# Side-chain swaps in a minibinder against a single-stranded DNA endonuclease

The target is a single-stranded DNA endonuclease from Alphaproteobacteria.

Target sequence: MRLLTLEIRATLLINGRNRGADHVPVVKFFNPFGDGVWLATELDEDGDTMFGLADLGYPELGSFSLREMSSIRLPLGMGIERDLLFTGLLPISVWAEAARQTGSIRAAERVVYAATALGGRRNEPLRC

Starting binder sequence: MLERIFNRFYSEAETQELKDAIFGFYERAKTGKATQKELEEEFLQLHYELPDPGDKRAFASFFMKAMDAVFNQ

The predicted pose of the binder on its target:
């Protein structure tokens, strides 16, 4: 599987030119055989260094290499995959806090999706 | 044992898609007639068809334990 589409790569590069902003994650990668979840917000001009939230057993904001991730070899010729159903929803800082509180990016997804659903409900007409 | 591994993973599966993948693999594996390569190919097909990353990981975990039970036990 290709980790980046042309569209995802372009979005990550645009975000990489504005490193001061609290970007919404553009793409999620995962290990289909074990630990490893990555949310990426930015890609540097080198086309390799990504920034985001990585969880290899402990969630942490930082940089990770696209080339290194693409080089990971799993059983049966498999590798790291891109989550085709992922939607970033909220800024990376919210994801990082949720992951810190829950202990993982996987658990953070439930918190972020619940928060987005509650936000939508607050936009409904007033009860009175 | 393969049946015990199947029962555990099948009962714990949260989606019907994952249950179906586990069952399909188990039915092929329990015959004792499939080669290691044939079961690996069956796994790849079923794994590819699973849409959810959590289900893909759970199915891979099941596969590894099942293959160990069939070929190393």
């Amino acid at each position: 599987m290709r980790l980046l589409t042309l569209e995802i790569r372009a979005t990550l590069l645009i975000n990489g030119r504005n490193r001061g902003a609290d970007h919404v994650p553009v793409v999620k990668f995962f290990n289909p055989f074990g630990d490893g979840v990555w949310l990426a917000t930015e890609l540097d001009e080198d086309g390799d260094t990504m920034f985001g939230l990585a969880d290899l057993g402990y969630p942490e904001l930082g940089s990770f290499s696209l080339r290194e991730m693409s080089s990971i070899r799993l059983p049966l010729g498999m590798g790291i995959e891109r989550d085709l159903l992922f939607t970033g929803l909220l800024p990376i800082s919210v994801w990082a806090e949720a992951a810190r509180q829950t202990g993982s990016i996987r658990a953070a997804e439930r918190v972020v999706y619940a928060a987005t659903a509650l936000g939508g409900r607050r936009n409904e007409p007033l009860r009175c | 044992m393969l049946e015990r591994i199947f029962n555990r993973f099948y009962s714990e599966a949260e989606t019907q898609e994952l249950k179906d993948a586990i069952f399909g693999f188990y039915e092929r594996a329990k015959t004792g007639k499939a080669t290691q390569k044939e079961l690996e190919e069956e796994f790849l097909q079923l794994h590819y068809e699973l849409p959810d990353p959590g289900d893909k990981r759970a199915f891979a975990s099941f596969f590894m334990k099942a293959m160990d039970a069939v070929f190393n036990q």

All structures and binding outcomes described here are computed predictions, not measurements.

## Mutant 1: L44F

Problem: Binder Leu44, in helix 3, rests against target Leu76 and Met78. What happens with a larger, aromatic side chain?

Solution: The swap is predicted to weaken binding, so the starting design remains the parent sequence. The mutant cannot be placed reliably on the target. Perhaps a flat ring fits this patch less well than branched leucine.

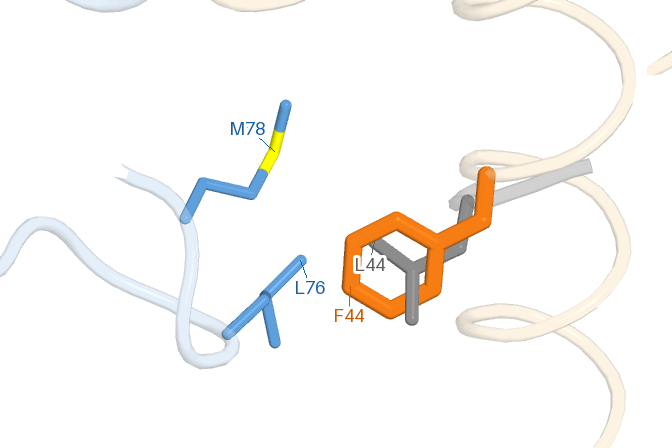
L44F beside target Leu76 and Met78, with the old side chain gray, the new one orange and target residues blue. Dashes in these pictures mark polar contacts in a single prediction; the text counts only contacts that most of the models share.

## Mutant 2: H47I+P53D

Problem: Binder His47, in helix 3, touches target Met78, while Pro53, in helix 4, meets target Phe30 and Asp83. How do isoleucine and aspartate fare?

Solution: This mutant is a poorer predicted binder and is dropped. Its placement is uncertain. The new aspartate may repel Asp83, but either swap could be responsible.

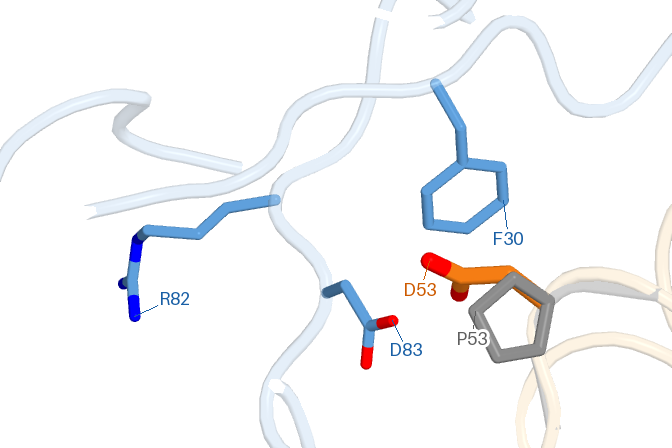
P53D, overlaid on the parent's pose, near target Phe30, Arg82 and Asp83.

## Mutant 3: P53K

Problem: Binder Pro53 lies against target Phe30 and the acidic Asp83. Does a positive charge suit this spot?

Solution: The mutant is inferior by the score, and proline stays. No dependable binding arrangement emerges, suggesting that proline's compact ring matters more than a possible charge pair.

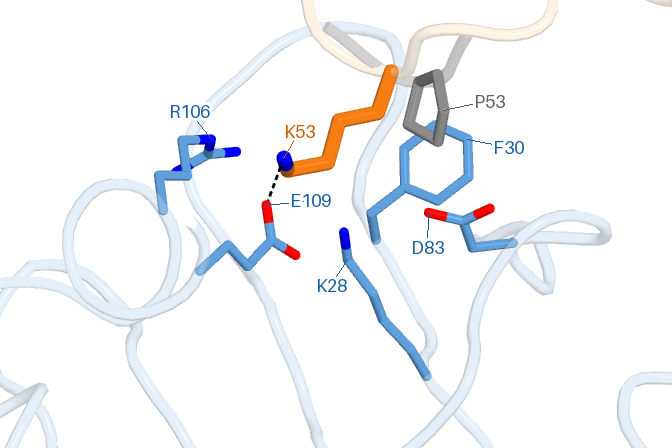
P53K among target residues including Lys28, Phe30 and Asp83.

## Mutant 4: M64L

Problem: Binder Met64, in helix 4, leans on target Phe33. What does a branched leucine do here?

Solution: Predicted binding is about the same, and the parent sequence keeps methionine. Leucine also reaches Phe33, so either hydrophobic side chain seems adequate.

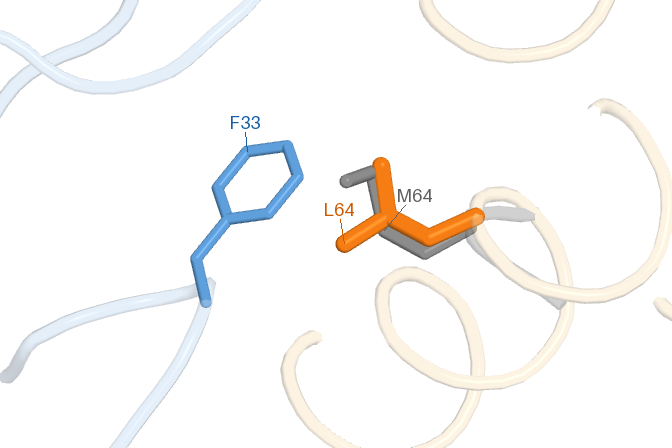
M64L next to target Phe33.

## Mutant 5: G54E

Problem: Binder Gly54, in helix 4, only grazes target Arg106. What follows from adding an acidic side chain?

Solution: The swap is predicted to strengthen binding and joins the parent sequence. Glu54 lies against Arg106 and forms a salt bridge with it, which probably outweighs repulsion from nearby target Glu109.

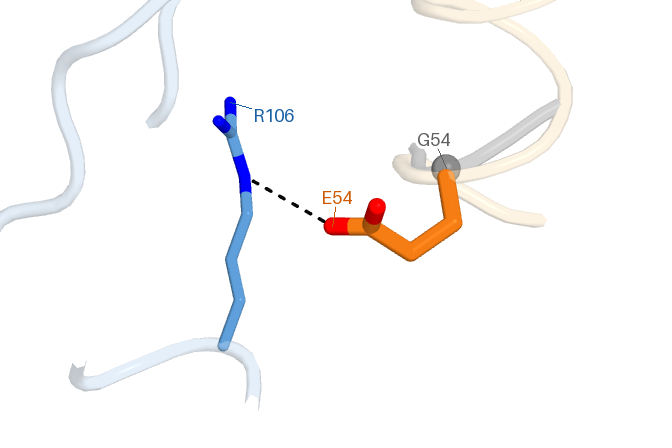
G54E beside target Arg106.

## Mutant 6: Q45E

Problem: Binder Gln45, in helix 3, makes no lasting contact with the target. Does turning its amide into a carboxylate matter?

Solution: The mutant is far superior by the score, and the parent sequence now carries Q45E+G54E. Glu45 has no consistent target partner either, so the contacts leave this gain unexplained.

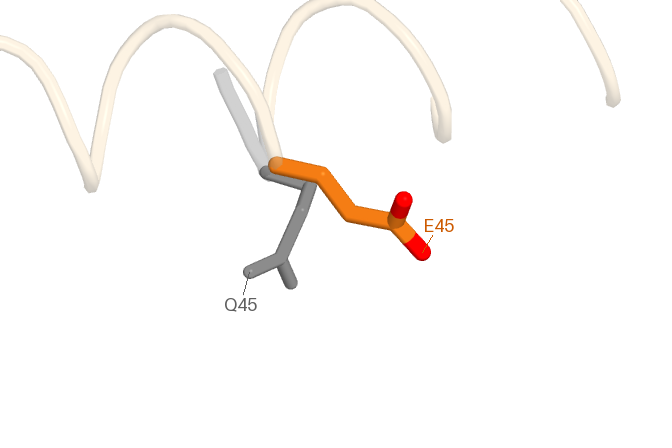
Q45E, with no target residue near enough to be drawn.

## Mutant 7: R57E

Problem: In the current parent sequence, Arg57 of helix 4 touches target Pro32 and the similarly charged Arg106, and forms a salt bridge with target Asp35. What does reversing its charge do?

Solution: The reversal is predicted to weaken binding greatly and is discarded. Glu57 pairs with Arg106 and touches target Gly34, but leaves Pro32 and sits near the negative Asp35. The new bridge apparently cannot replace arginine's contacts.

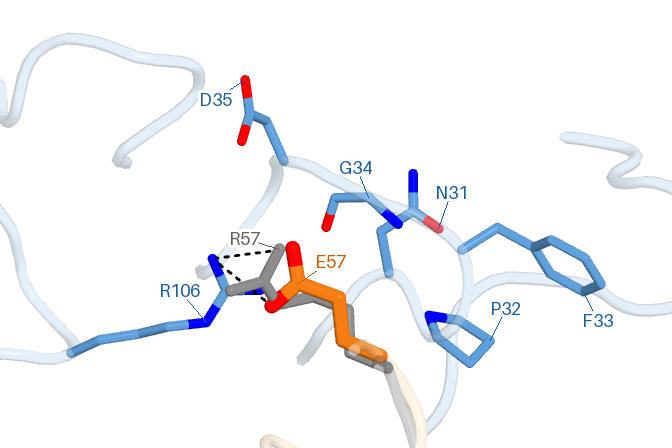
R57E with target Pro32, Gly34, Asp35 and Arg106.

## Mutant 8: K56Y

Problem: Binder Lys56, in helix 4, lies along target Phe30 and forms a salt bridge with target Glu81. How does tyrosine compare?

Solution: The mutant is a far poorer predicted binder, so lysine remains. There is no trustworthy pose to inspect, but tyrosine lacks the charge to pair with Glu81, a likely cost.

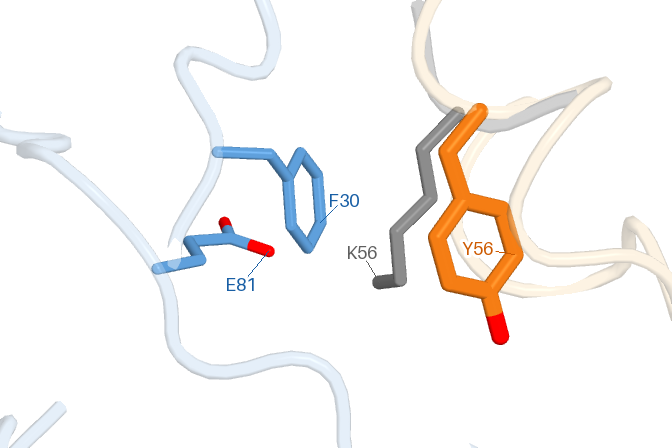
K56Y near target Phe30 and Glu81.

## Mutant 9: R57S

Problem: Binder Arg57 reaches target Pro32, Asp35 and Arg106. What if a small, neutral serine takes its place?

Solution: The result is far inferior by the score and is not kept. Ser57 hydrogen-bonds to the backbone of target Asn31, but arginine's contacts vanish, as does the bridge from binder Lys56 to target Glu81. Those losses probably dominate.

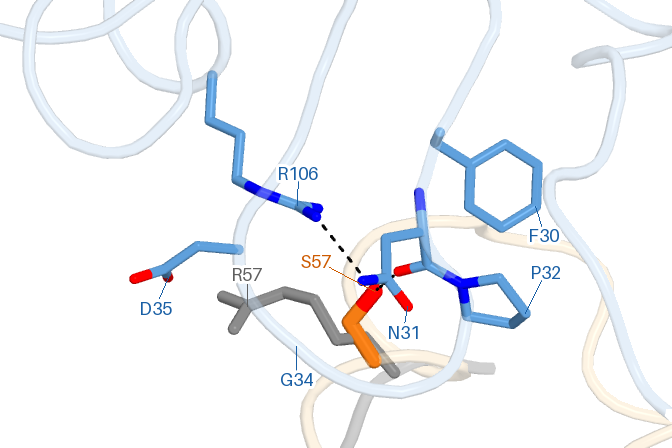
R57S with target Asn31, Pro32, Asp35 and Arg106.

## Mutant 10: E40D

Problem: Binder Glu40, in helix 3, sits against target Leu76. What is the effect of shortening it by one carbon?

Solution: The score is essentially unchanged, and the parent sequence retains glutamate. Asp40 still touches Leu76, so the extra length seems unimportant.

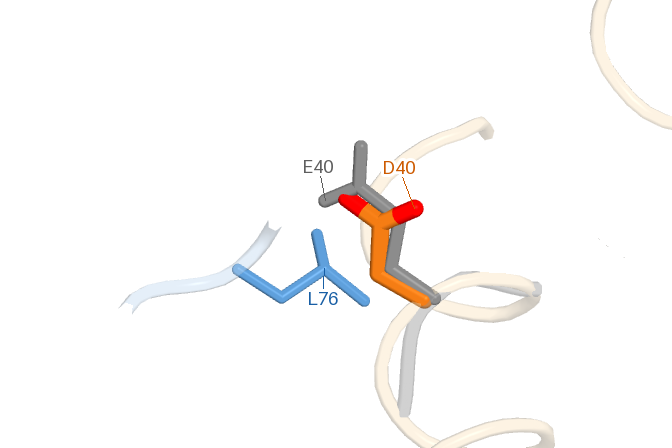
E40D beside target Leu76.

## Mutant 11: R57F+D68S

Problem: In binder helix 4, Arg57 contacts target Pro32, Asp35 and Arg106, whereas Asp68 has no regular target partner. What comes of replacing both charged residues?

Solution: The pair is predicted to weaken binding sharply and is set aside. The binder's position is unresolved. Losing Arg57 is the likelier cause, given the other swaps there, though D68S is never tested alone.

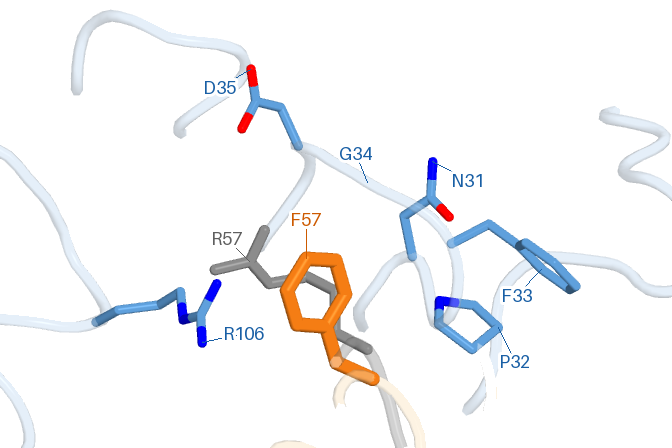
R57F near target Pro32, Asp35 and Arg106.

## Mutant 12: R57K

Problem: Binder Arg57 pairs with target Asp35 while touching target Pro32 and Arg106. How does lysine, with the same charge, perform?

Solution: This mutant is a much poorer predicted binder, and arginine stays. Lys57 keeps only the Pro32 contact. Charge alone seems insufficient, and arginine's reach and broad guanidinium group are probably what this site favors.

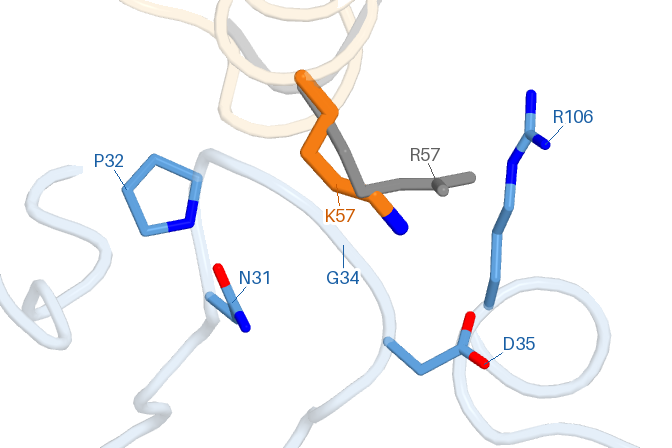
R57K alongside target Pro32, Asp35 and Arg106.

## Mutant 13: A60E

Problem: Binder Ala60, in helix 4, presents its methyl group to target Phe33. What happens with glutamate?

Solution: By the score, the mutant is far inferior, and it is dropped. No convincing complex is predicted. A longer, charged side chain is plausibly hard to bury beside the aromatic ring.

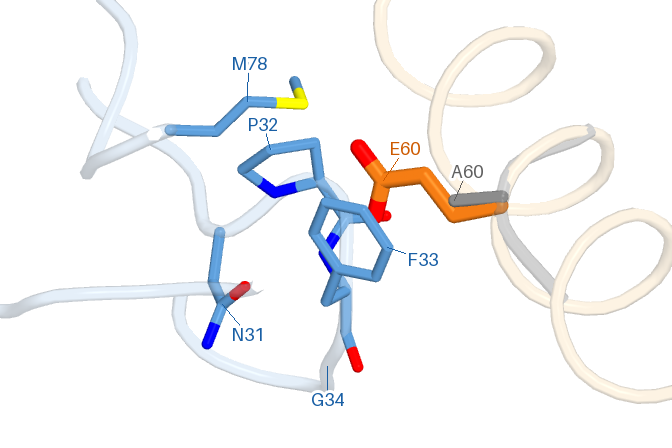
A60E, overlaid on the parent's pose, near target Pro32, Phe33 and Met78.

## Mutant 14: A60Y

Problem: Binder Ala60 faces target Phe33. How does an aromatic partner for that ring fare?

Solution: Tyrosine is predicted to weaken binding, so alanine remains. Tyr60 touches Phe33, but binder Met64 loses that contact, and binder His47 shifts from target Met78 to Phe33. Binder Arg57 gains a backbone-to-backbone hydrogen bond with target Pro32. On balance, the bulk seems to disturb the surrounding fit.

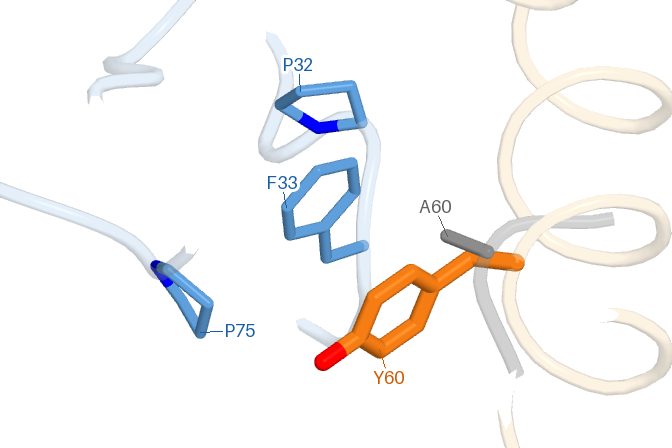
A60Y with target Pro32, Phe33 and Pro75.

## Mutant 15: L44Y+P53K

Problem: Binder Leu44 meets target Leu76 and Met78, and binder Pro53 meets target Phe30 and Asp83. What do tyrosine and lysine do together?

Solution: They make a far poorer predicted binder, leaving the parent sequence unchanged. The mutant has no reliable placement. Both swaps may contribute, since P53K and another aromatic swap, L44F, each fare poorly alone.

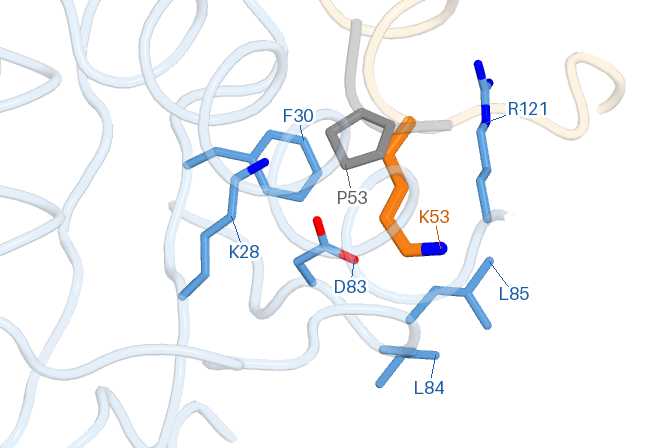
P53K among target residues including Phe30, Asp83 and Leu85.

## Mutant 16: L44N

Problem: Binder Leu44 nestles against target Leu76 and Met78. What about asparagine, similar in size but polar?

Solution: The swap is predicted to weaken binding greatly and is not adopted. The pose is too uncertain to read. Taken with the aromatic swaps, this suggests that the patch favors both leucine's shape and its hydrophobicity.

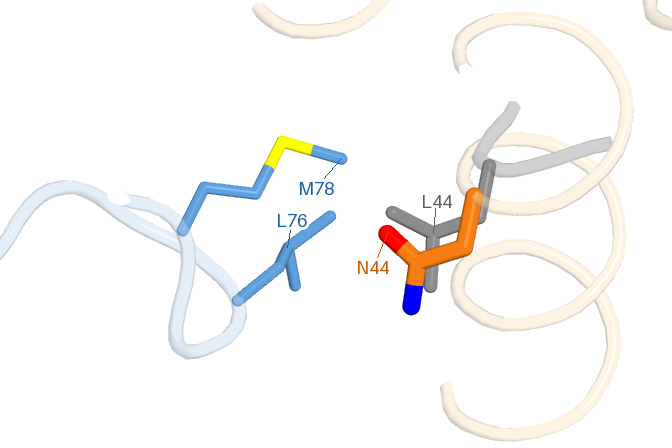
L44N beside target Leu76 and Met78.

## Mutant 17: F43H

Problem: Binder Phe43, in helix 3, contacts target Phe33 and Leu76. How does a smaller, more polar ring compare?

Solution: The mutant is inferior by the score and is not carried forward. His43 keeps Leu76 but loses Phe33. Binder His47 gains contact with target Pro32 and Glu81, hydrogen-bonding to the latter, yet this apparently fails to offset the lost aromatic packing.

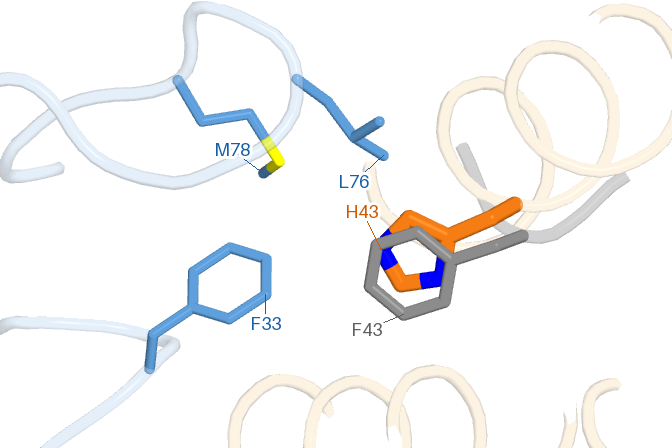
F43H with target Phe33, Leu76 and Met78.

## Mutant 18: F43L+P53L

Problem: Binder Phe43 touches target Phe33 and Leu76, while binder Pro53 touches target Phe30 and Asp83. What if both become leucine?

Solution: This is a much poorer predicted binder, and neither swap is kept. How it would sit on the target is unclear. Ring shape may matter at either position, but the effects cannot be separated.

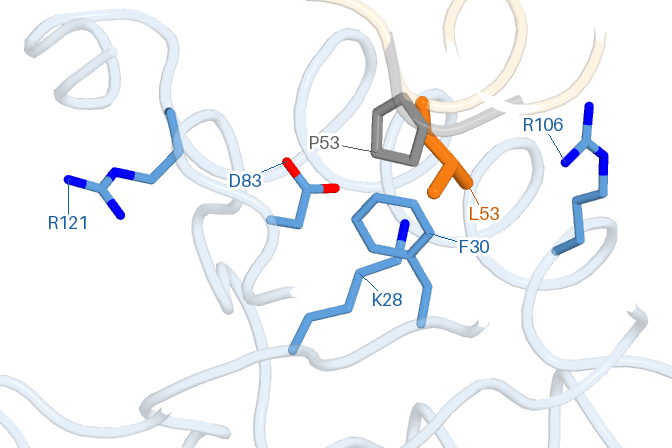
P53L near target Lys28, Phe30 and Asp83.

## Mutant 19: F43W+P51L

Problem: Binder Phe43 rests on target Phe33 and Leu76, and Pro51, in a binder loop, just brushes target Leu85. How do tryptophan and leucine fare?

Solution: Together they are predicted to strengthen binding, and both enter the parent sequence. Trp43 keeps the old contacts and adds target Met78, while Leu51 settles against Leu85. Binder His47 gains a hydrogen bond to target Glu81, and binder Tyr48 reaches Met78. Broader hydrophobic coverage is a likely reason, though neither swap can be credited alone.

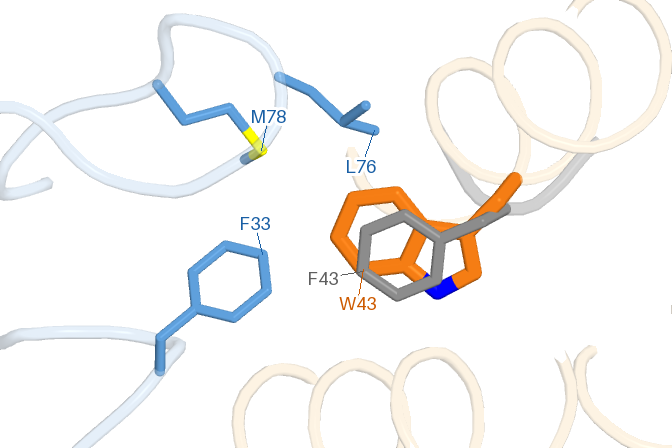
F43W with target Phe33, Leu76 and Met78.

## The best design: F43W+Q45E+P51L+G54E

This mutant is a far better predicted binder than the starting design, and its interface is modelled with confidence.

Final binder sequence: MLERIFNRFYSEAETQELKDAIFGFYERAKTGKATQKELEEEWLELHYELLDPEDKRAFASFFMKAMDAVFNQ

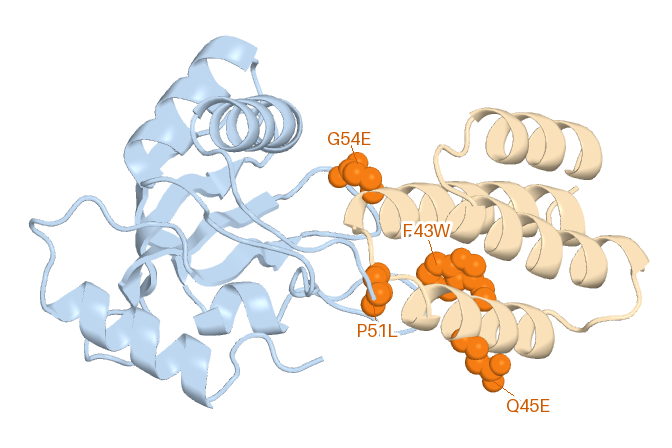
The whole final complex, with the target pale blue, the binder pale orange and side chains that differ from the start as orange spheres.

## What this target wants from a binder

The predictions favor hydrophobic cover for the target's loop residues Phe33, Leu76 and Met78. On the binder, that means a large aromatic ring at 43, leucine at 44, a small alanine at 60 and methionine or leucine at 64, supported by His47, Tyr48 and Phe63. Binder Trp43 is favored in combination with Leu51, which extends the cover to target Leu85.

Around this patch, they favor binder Pro53 against target Phe30, binder Lys56 paired with target Glu81, and binder Arg57 paired with target Asp35. Glutamate is preferred at binder position 54, beside target Arg106, and at 45, for reasons the contacts do not reveal. Either acidic residue serves at 40.

The predictions argue against replacing binder Arg57, even with lysine, or giving up Pro53 or Lys56. They also disfavor aromatic or polar side chains at 44, bulk or negative charge at 60, and histidine at 43.